Q: What is the target?

A: It is a nucleoside phosphorylase from Nonomuraea jabiensis, possibly just one domain of it.

Q: The binder is a nanobody, and these are the sequences.

Target: MDPGGAQLTAKSLIDRLRPDYLLLTGICYGLREGEQQLGDILVCTQLRGIDHKKIVEPTPGTAVEISRGERVAPSVTLLDRCQTARLTKGTPKVHFGPMLSGSVLLNSPTARQELIDAHPDAIGGEMEAVGVYAAAAKKKVDWIVVKSVCDWGMGKNDDWHESASRNAAEFVRDVLLNGGLDQPPLRSA

Starting binder: EVQLVESGGGLVQAGGSLRLSCAASGFAVSSNWMYWYRQAPGKEREWVAAINTGGKTFYADSVKGRFTISRDNSKNTVYLQMNSLKPEDTAVYYCNVLIIEPDRPSKEYWGQGTQVTVSS

Where is the site?

A: It spans a helical stretch of the target from Asp80 to Leu87, strand residues including Arg48 and Phe96, and nearby loops. Numbering is sequential along each chain, with no antibody scheme. All structures and binding outcomes here are computed, not measured.

Q: The starting binder is the template, and substitutions are always in the binder. The first candidate has Y59Q and S106G. Tyr59 has no steady contact, while Ser106 hydrogen-bonds to and rests against target Phe96. Will the target be bound less tightly?

A: No, about as tightly, by prediction. Gln59 finds no steady partner either. Gly106 keeps the backbone-to-backbone bond with target Phe96, which suggests the serine side chain is dispensable.

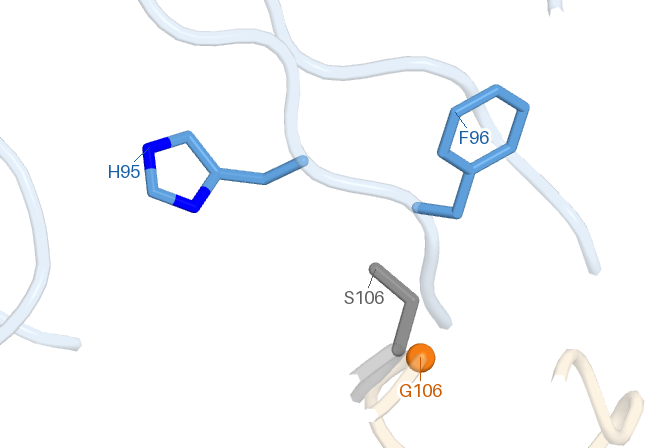
S106G beside target His95 and Phe96, with the old side chain in gray, the new in orange and the target in blue. The close-ups each come from a single predicted structure, whose polar contacts are dashed; the text counts only contacts that most of the models share.

Q: Leu98 lies against target Arg86 and Phe96, and Pro105 against target Arg32, Asp121 and Ile123. Do L98I and P105N do anything to binding?

A: Yes, they greatly weaken predicted binding. Ile98 keeps only target Phe96, and Asn105 trades the proline's packing for hydrogen bonds to target Arg48 and Asp121. The binder shifts, losing its backbone bonds to target Thr45 and Arg48. The new polar contacts apparently cannot replace the old fit.

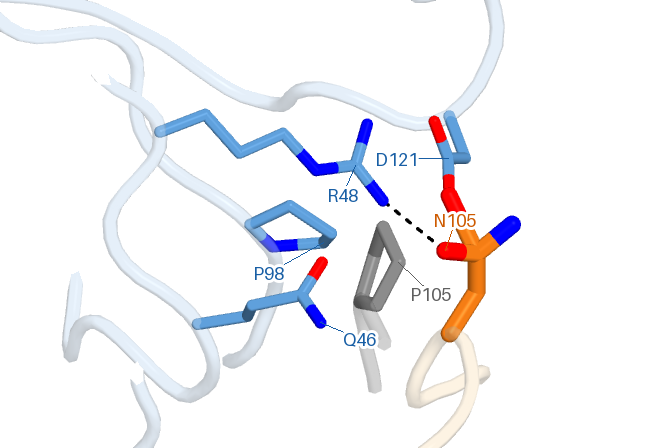
P105N near target Arg48 and Asp121, with the old binder laid onto the new pose.

Q: Evaluate R104T, P105G and S106A. Arg104 leans on target Asp121, Pro105 on the Arg32, Asp121 and Ile123 patch, and Ser106 bonds to target Phe96.

A: Predicted affinity falls sharply. Thr104 and Gly105 only graze the target, and Ala106 touches target Thr45 and Phe96 without the hydrogen bonds. Replacing rigid proline with flexible glycine may loosen this CDR3 loop.

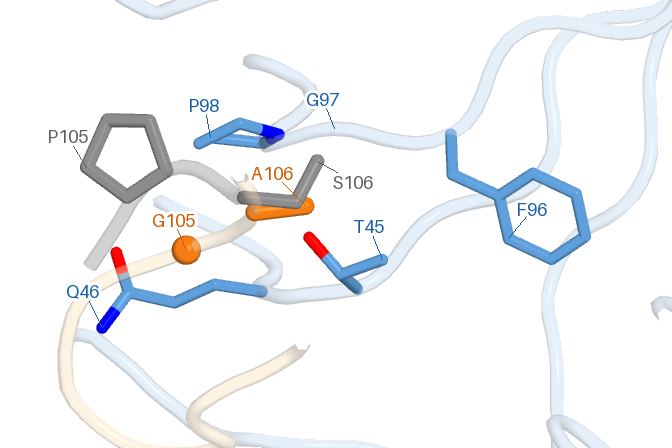
P105G and S106A near target Thr45, Phe96 and Pro98, with the old binder superposed on the new pose.

Q: Do R104F and P105T, replacing the same two residues that meet target Asp121, render the binder less effective?

A: Yes, it is predicted to be less effective. Phe104 lies against target Thr45 and Gln46, with a backbone bond to Thr45, while Thr105 retains only Asp121. The pose shifts and binder Ile100 leaves target Gln83 and Phe96, so the new contacts seem to come at the expense of established ones.

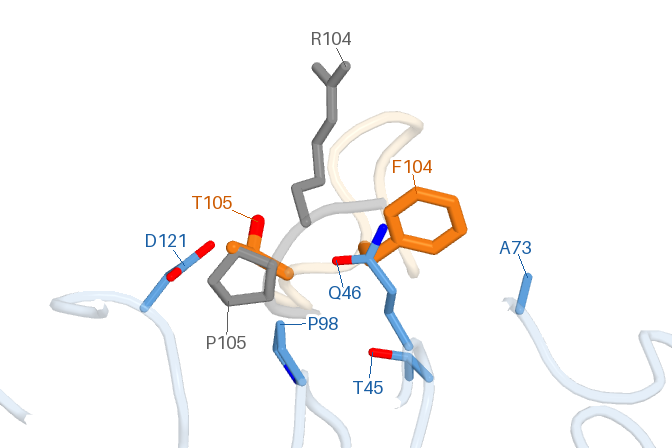
R104F and P105T near target Thr45, Gln46 and Asp121, with the old binder laid onto the new pose.

Q: Pro102 bonds through its backbone to target Thr45, and Pro105 covers its loop patch. Can a candidate with P102E and P105V out-bind the template?

A: No, it falls far short in the prediction. Glu102 has no steady contact, Val105 holds only target Asp121, and the binder moves. Losing both prolines plausibly frees the loop to take another shape.

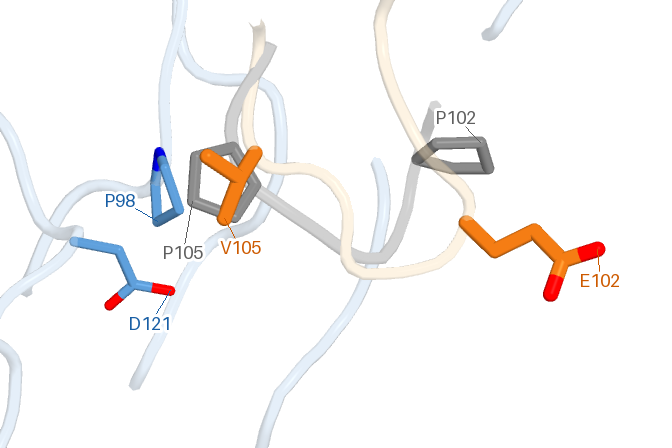
P102E and P105V with target Pro98 and Asp121, the old binder overlaid on the new pose.

Q: Tyr59 has no steady partner, and Ile100 sits against target Gln83 and Phe96. Will the target be bound less tightly after Y59F and I100L?

A: No, modelled binding is about equal. Phe59 stays out of steady contact. Leu100 gives up target Gln83 but keeps Phe96, whose ring probably suits either aliphatic side chain.

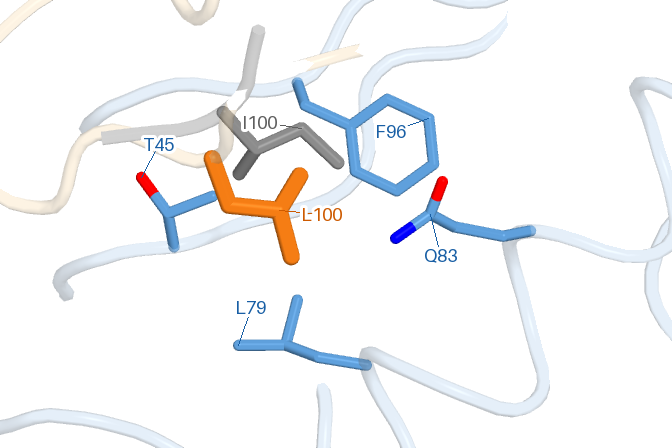
I100L beside target Gln83 and Phe96.

Q: The backbone of Asp103 bonds to target Arg48, and Arg104 rests on target Asp121. Do D103N and R104K affect binding at all?

A: Not really, the prediction is neutral. Both new residues merely brush the target, so neither original contact appears essential.

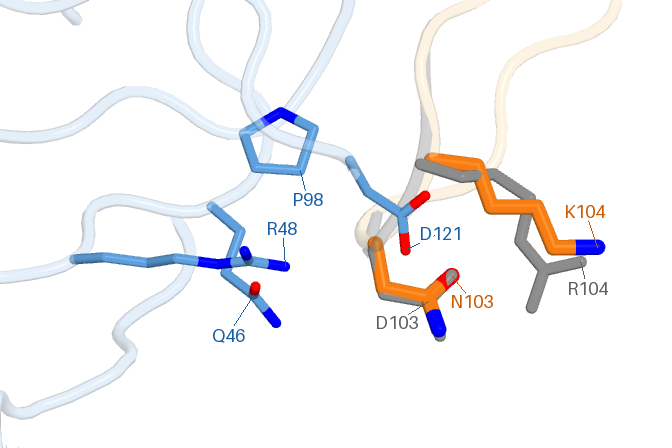
D103N and R104K near target Arg48 and Asp121.

Q: Evaluate P102G and R104Y, where the old residues meet target Thr45 and Asp121 respectively.

A: There is no discernible effect on predicted affinity. Gly102 keeps the bond to target Thr45, which needs no side chain, and Tyr104 takes over at Asp121. Binder Asp103 switches its bonding from target Arg48 to Gln46. This part of the loop seems adaptable.

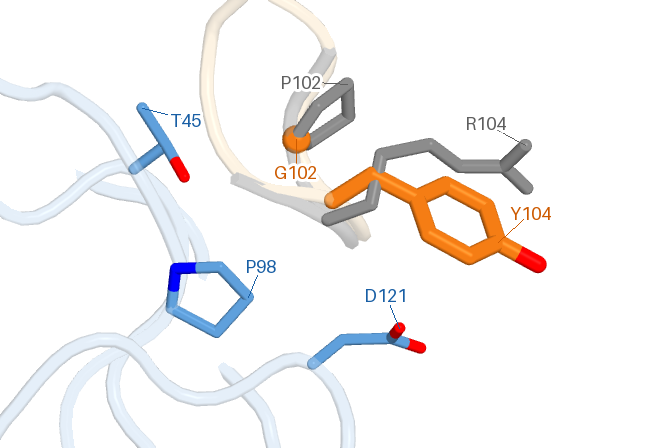
P102G and R104Y beside target Thr45 and Asp121.

Q: Asp103 bonds to target Arg48, and Pro105 contacts target Arg32, Asp121 and Ile123. Do D103E and P105I make the binder less effective?

A: Yes, less effective in the model. Yet Glu103 and Ile105 keep those same partners, so the contacts do not explain the loss. Proline's restraint on the backbone may be what is missing.

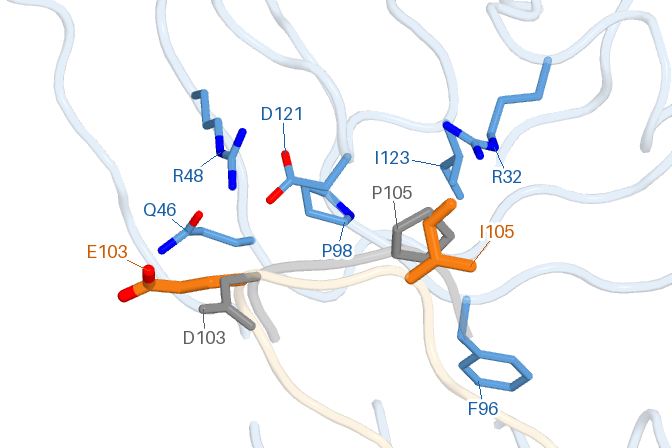
D103E and P105I among target Arg32, Arg48, Asp121 and Ile123.

Q: Phe58 covers target Leu87, Ile100 meets target Gln83 and Phe96, and Pro105 sits on its patch. Can F58L, I100E and P105D together out-bind the template?

A: No, the candidate is predicted to fall far short, and its placement is too uncertain to read contacts from. Putting negative charges where nonpolar side chains were packed is a plausible cost.

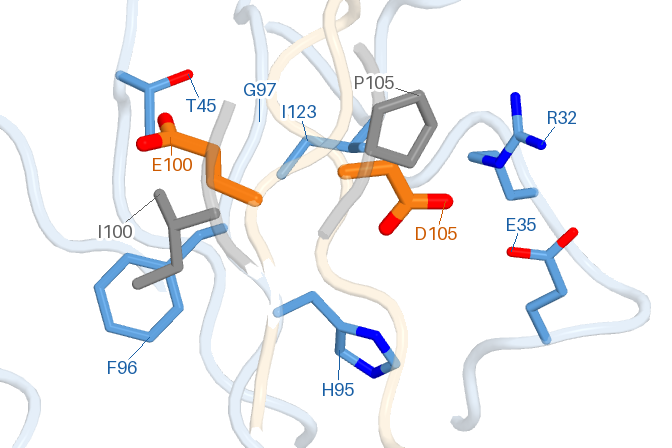
I100E and P105D near target Arg32, Phe96 and Ile123, with the variant laid onto the template's pose.

Q: Arg104 touches target Asp121, as does Pro105, along with Arg32 and Ile123. Will the target be bound less tightly after R104L and P105G?

A: Yes, much less tightly, by prediction. Both new residues hardly reach the target, and the backbone bonds to target Thr45 and Phe96 disappear. Position 104 tolerates change in other candidates, so suspicion falls on the glycine.

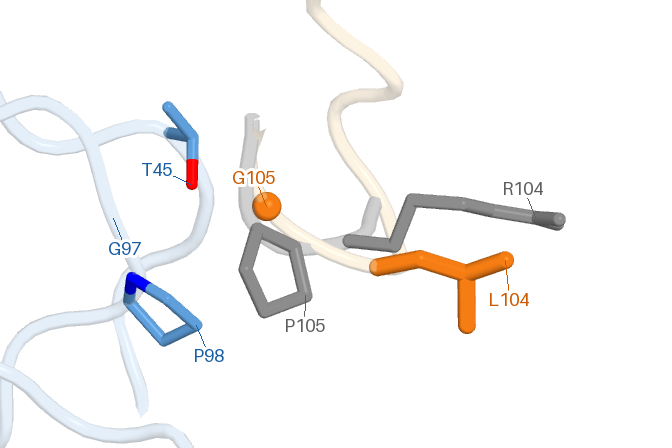
R104L and P105G near target Thr45, Gly97 and Pro98, with the old binder superposed on the new pose.

Q: With Pro102 bonded to target Thr45 and Pro105 against target Arg32, Asp121 and Ile123, do P102I and P105E change binding?

A: Yes, they weaken computed binding greatly. Ile102 loses its bond and leans on target Gln46. Glu105 forms a salt bridge with target Arg32 but also comes close to target Glu35, whose like charge may offset that gain.

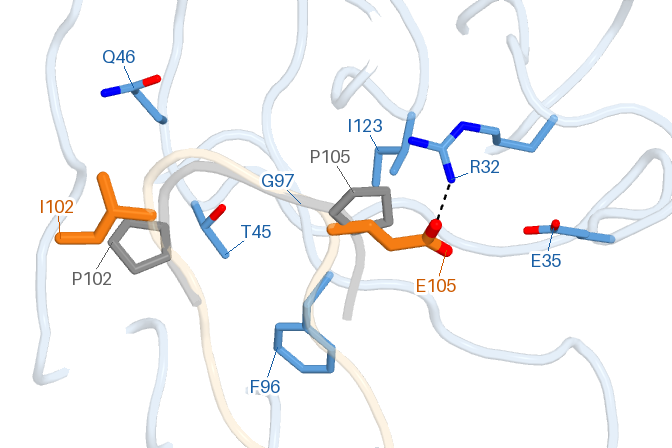
P102I and P105E near target Arg32, Glu35, Thr45 and Gln46.

Q: Evaluate A28T, L98W and D103G. Ala28 has no steady contact, Leu98 lies against target Arg86 and Phe96, and Asp103 bonds to target Arg48.

A: Predicted affinity drops steeply, and no reliable binding pose emerges. Tryptophan may be too large for the leucine's space, though its effect cannot be separated from the others.

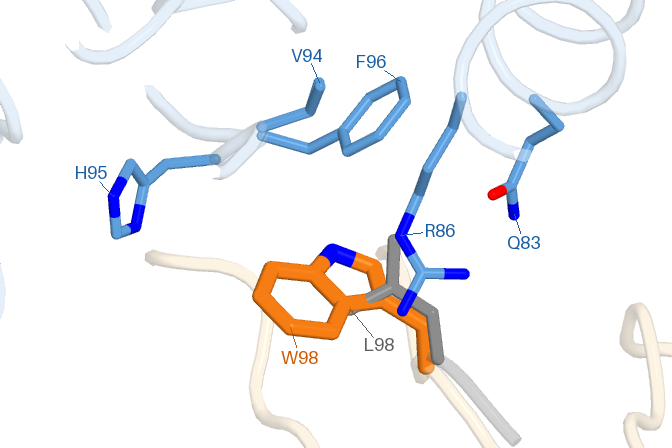
L98W beside target Gln83, Arg86 and Phe96.

Q: Phe58 rests on target Leu87, and binder Asn96 hydrogen-bonds to target Arg86. Do F58Y and N96F render the binder less effective?

A: No, it is predicted to be more effective. Tyr58 keeps target Leu87 and adds Thr84 and Asp182. The binder's new Phe96 only skims target Arg86, and binder Glu108 moves its salt bridge from Arg86 to target Lys93. Broader coverage of the helix may help, though either substitution could be responsible. This candidate becomes the template.

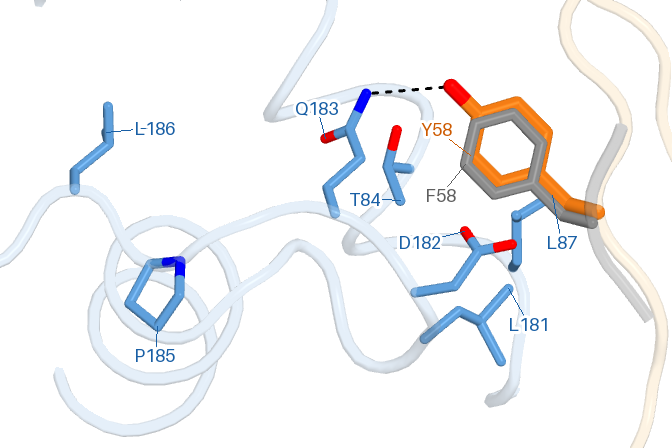
F58Y beside target Thr84, Leu87 and Asp182.

Q: In this template, Tyr35 hydrogen-bonds to target Gln83 and Arg86 and touches Leu87. Tyr59 just brushes target Leu181, and Asp103 only grazes the area around target Arg48. Can a candidate adding Y35Q, Y59W and D103R out-bind it?

A: Yes, it is predicted to. Gln35 keeps only target Leu87, and Arg103 remains peripheral. Trp59 hydrogen-bonds to target Gln183 and lies against Gln183 and Leu186, while binder Phe96 settles onto target Arg86. Tryptophan's long reach is a plausible reason, since glutamine and phenylalanine found no steady partner here on the earlier template. All three substitutions carry forward into the new template.

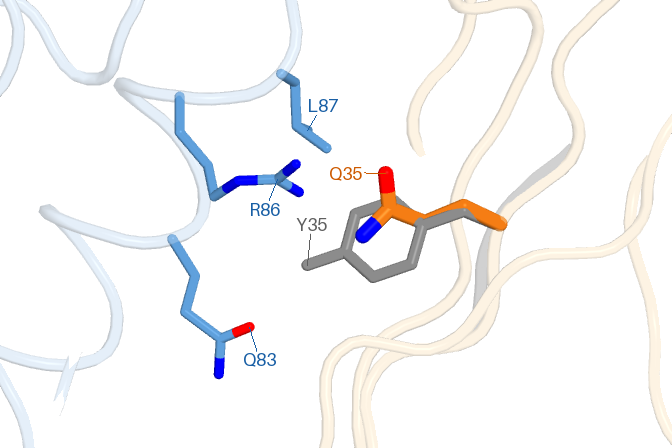
Y35Q beside target Gln83, Arg86 and Leu87.

Q: Ile100 still meets target Gln83 and Phe96, Pro105 its patch, and Ser106 target Phe96. Will the target be bound less tightly after I100F, P105A and S106G?

A: Yes, less tightly in the model. Phe100 adds target Thr45 and Gly106 keeps its backbone bond, but Ala105 makes only faint contact. Binder Trp59 also loses its bond to target Gln183. Since S106G was tolerated before, the missing proline or the bulkier residue at 100 is the likelier cause.

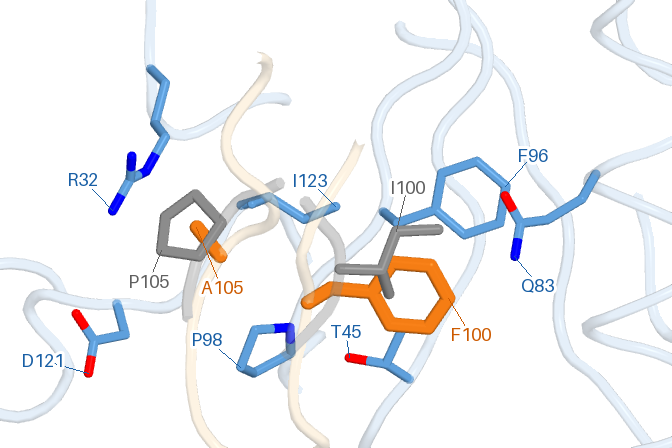
I100F and P105A among target Arg32, Gln83, Phe96 and Ile123.

Q: Ala50 sits against target Leu87, and Pro102 bonds to target Thr45. Do A50L and P102A do anything to binding?

A: Yes, they weaken predicted binding severely. Ala102 keeps its bond, but Leu50, although larger, scarcely touches target Leu87. Binder Gln35, Trp47 and Trp59 lose contacts with target Leu87, Thr88 and Gln183 respectively. Glycine was tolerated at 102, so crowding by Leu50 is the likelier explanation.

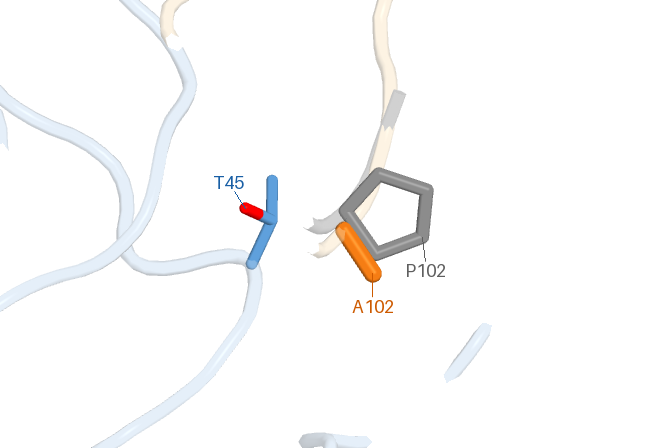
P102A beside target Thr45.

Q: Which design is best overall?

A: It is the template carrying Y35Q, F58Y, Y59W, N96F and D103R. It is predicted to bind far better than the start, with a confidently modelled interface.

Final binder: EVQLVESGGGLVQAGGSLRLSCAASGFAVSSNWMQWYRQAPGKEREWVAAINTGGKTYWADSVKGRFTISRDNSKNTVYLQMNSLKPEDTAVYYCFVLIIEPRRPSKEYWGQGTQVTVSS

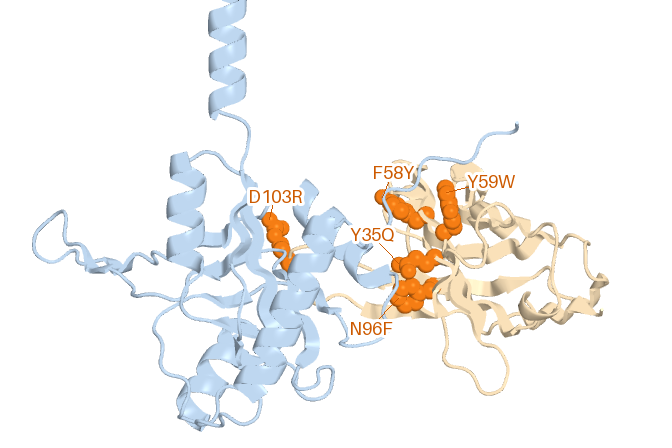
The final complex, with the target in pale blue, the binder in pale orange and the changed side chains as orange spheres.

Q: What does this target want from a binder?

A: The predictions favor broad, largely aromatic coverage of the target helix. Binder Trp33 lies on Asp80, Gln83 and Thr84, while Gln35, Trp47, Tyr58 and a small Ala50 surround Leu87. Binder Phe96 rests on Arg86, Trp59 extends to Gln183 and Leu186, and Glu108 pairs with Lys93.

Against target Phe96, they favor leucine at binder position 98, isoleucine or leucine at 100, and a backbone hydrogen bond from 106. Binder positions 103 and 104 are permissive, and 102 can bond to target Thr45 as proline or glycine. Above all, they favor keeping Pro105 against target Arg32, Asp121 and Ile123: every candidate replacing it fares worse, although none changes it alone. With the same caution about combined substitutions, they argue against extra bulk at 50 or 98 and negative charge at 100 or 105.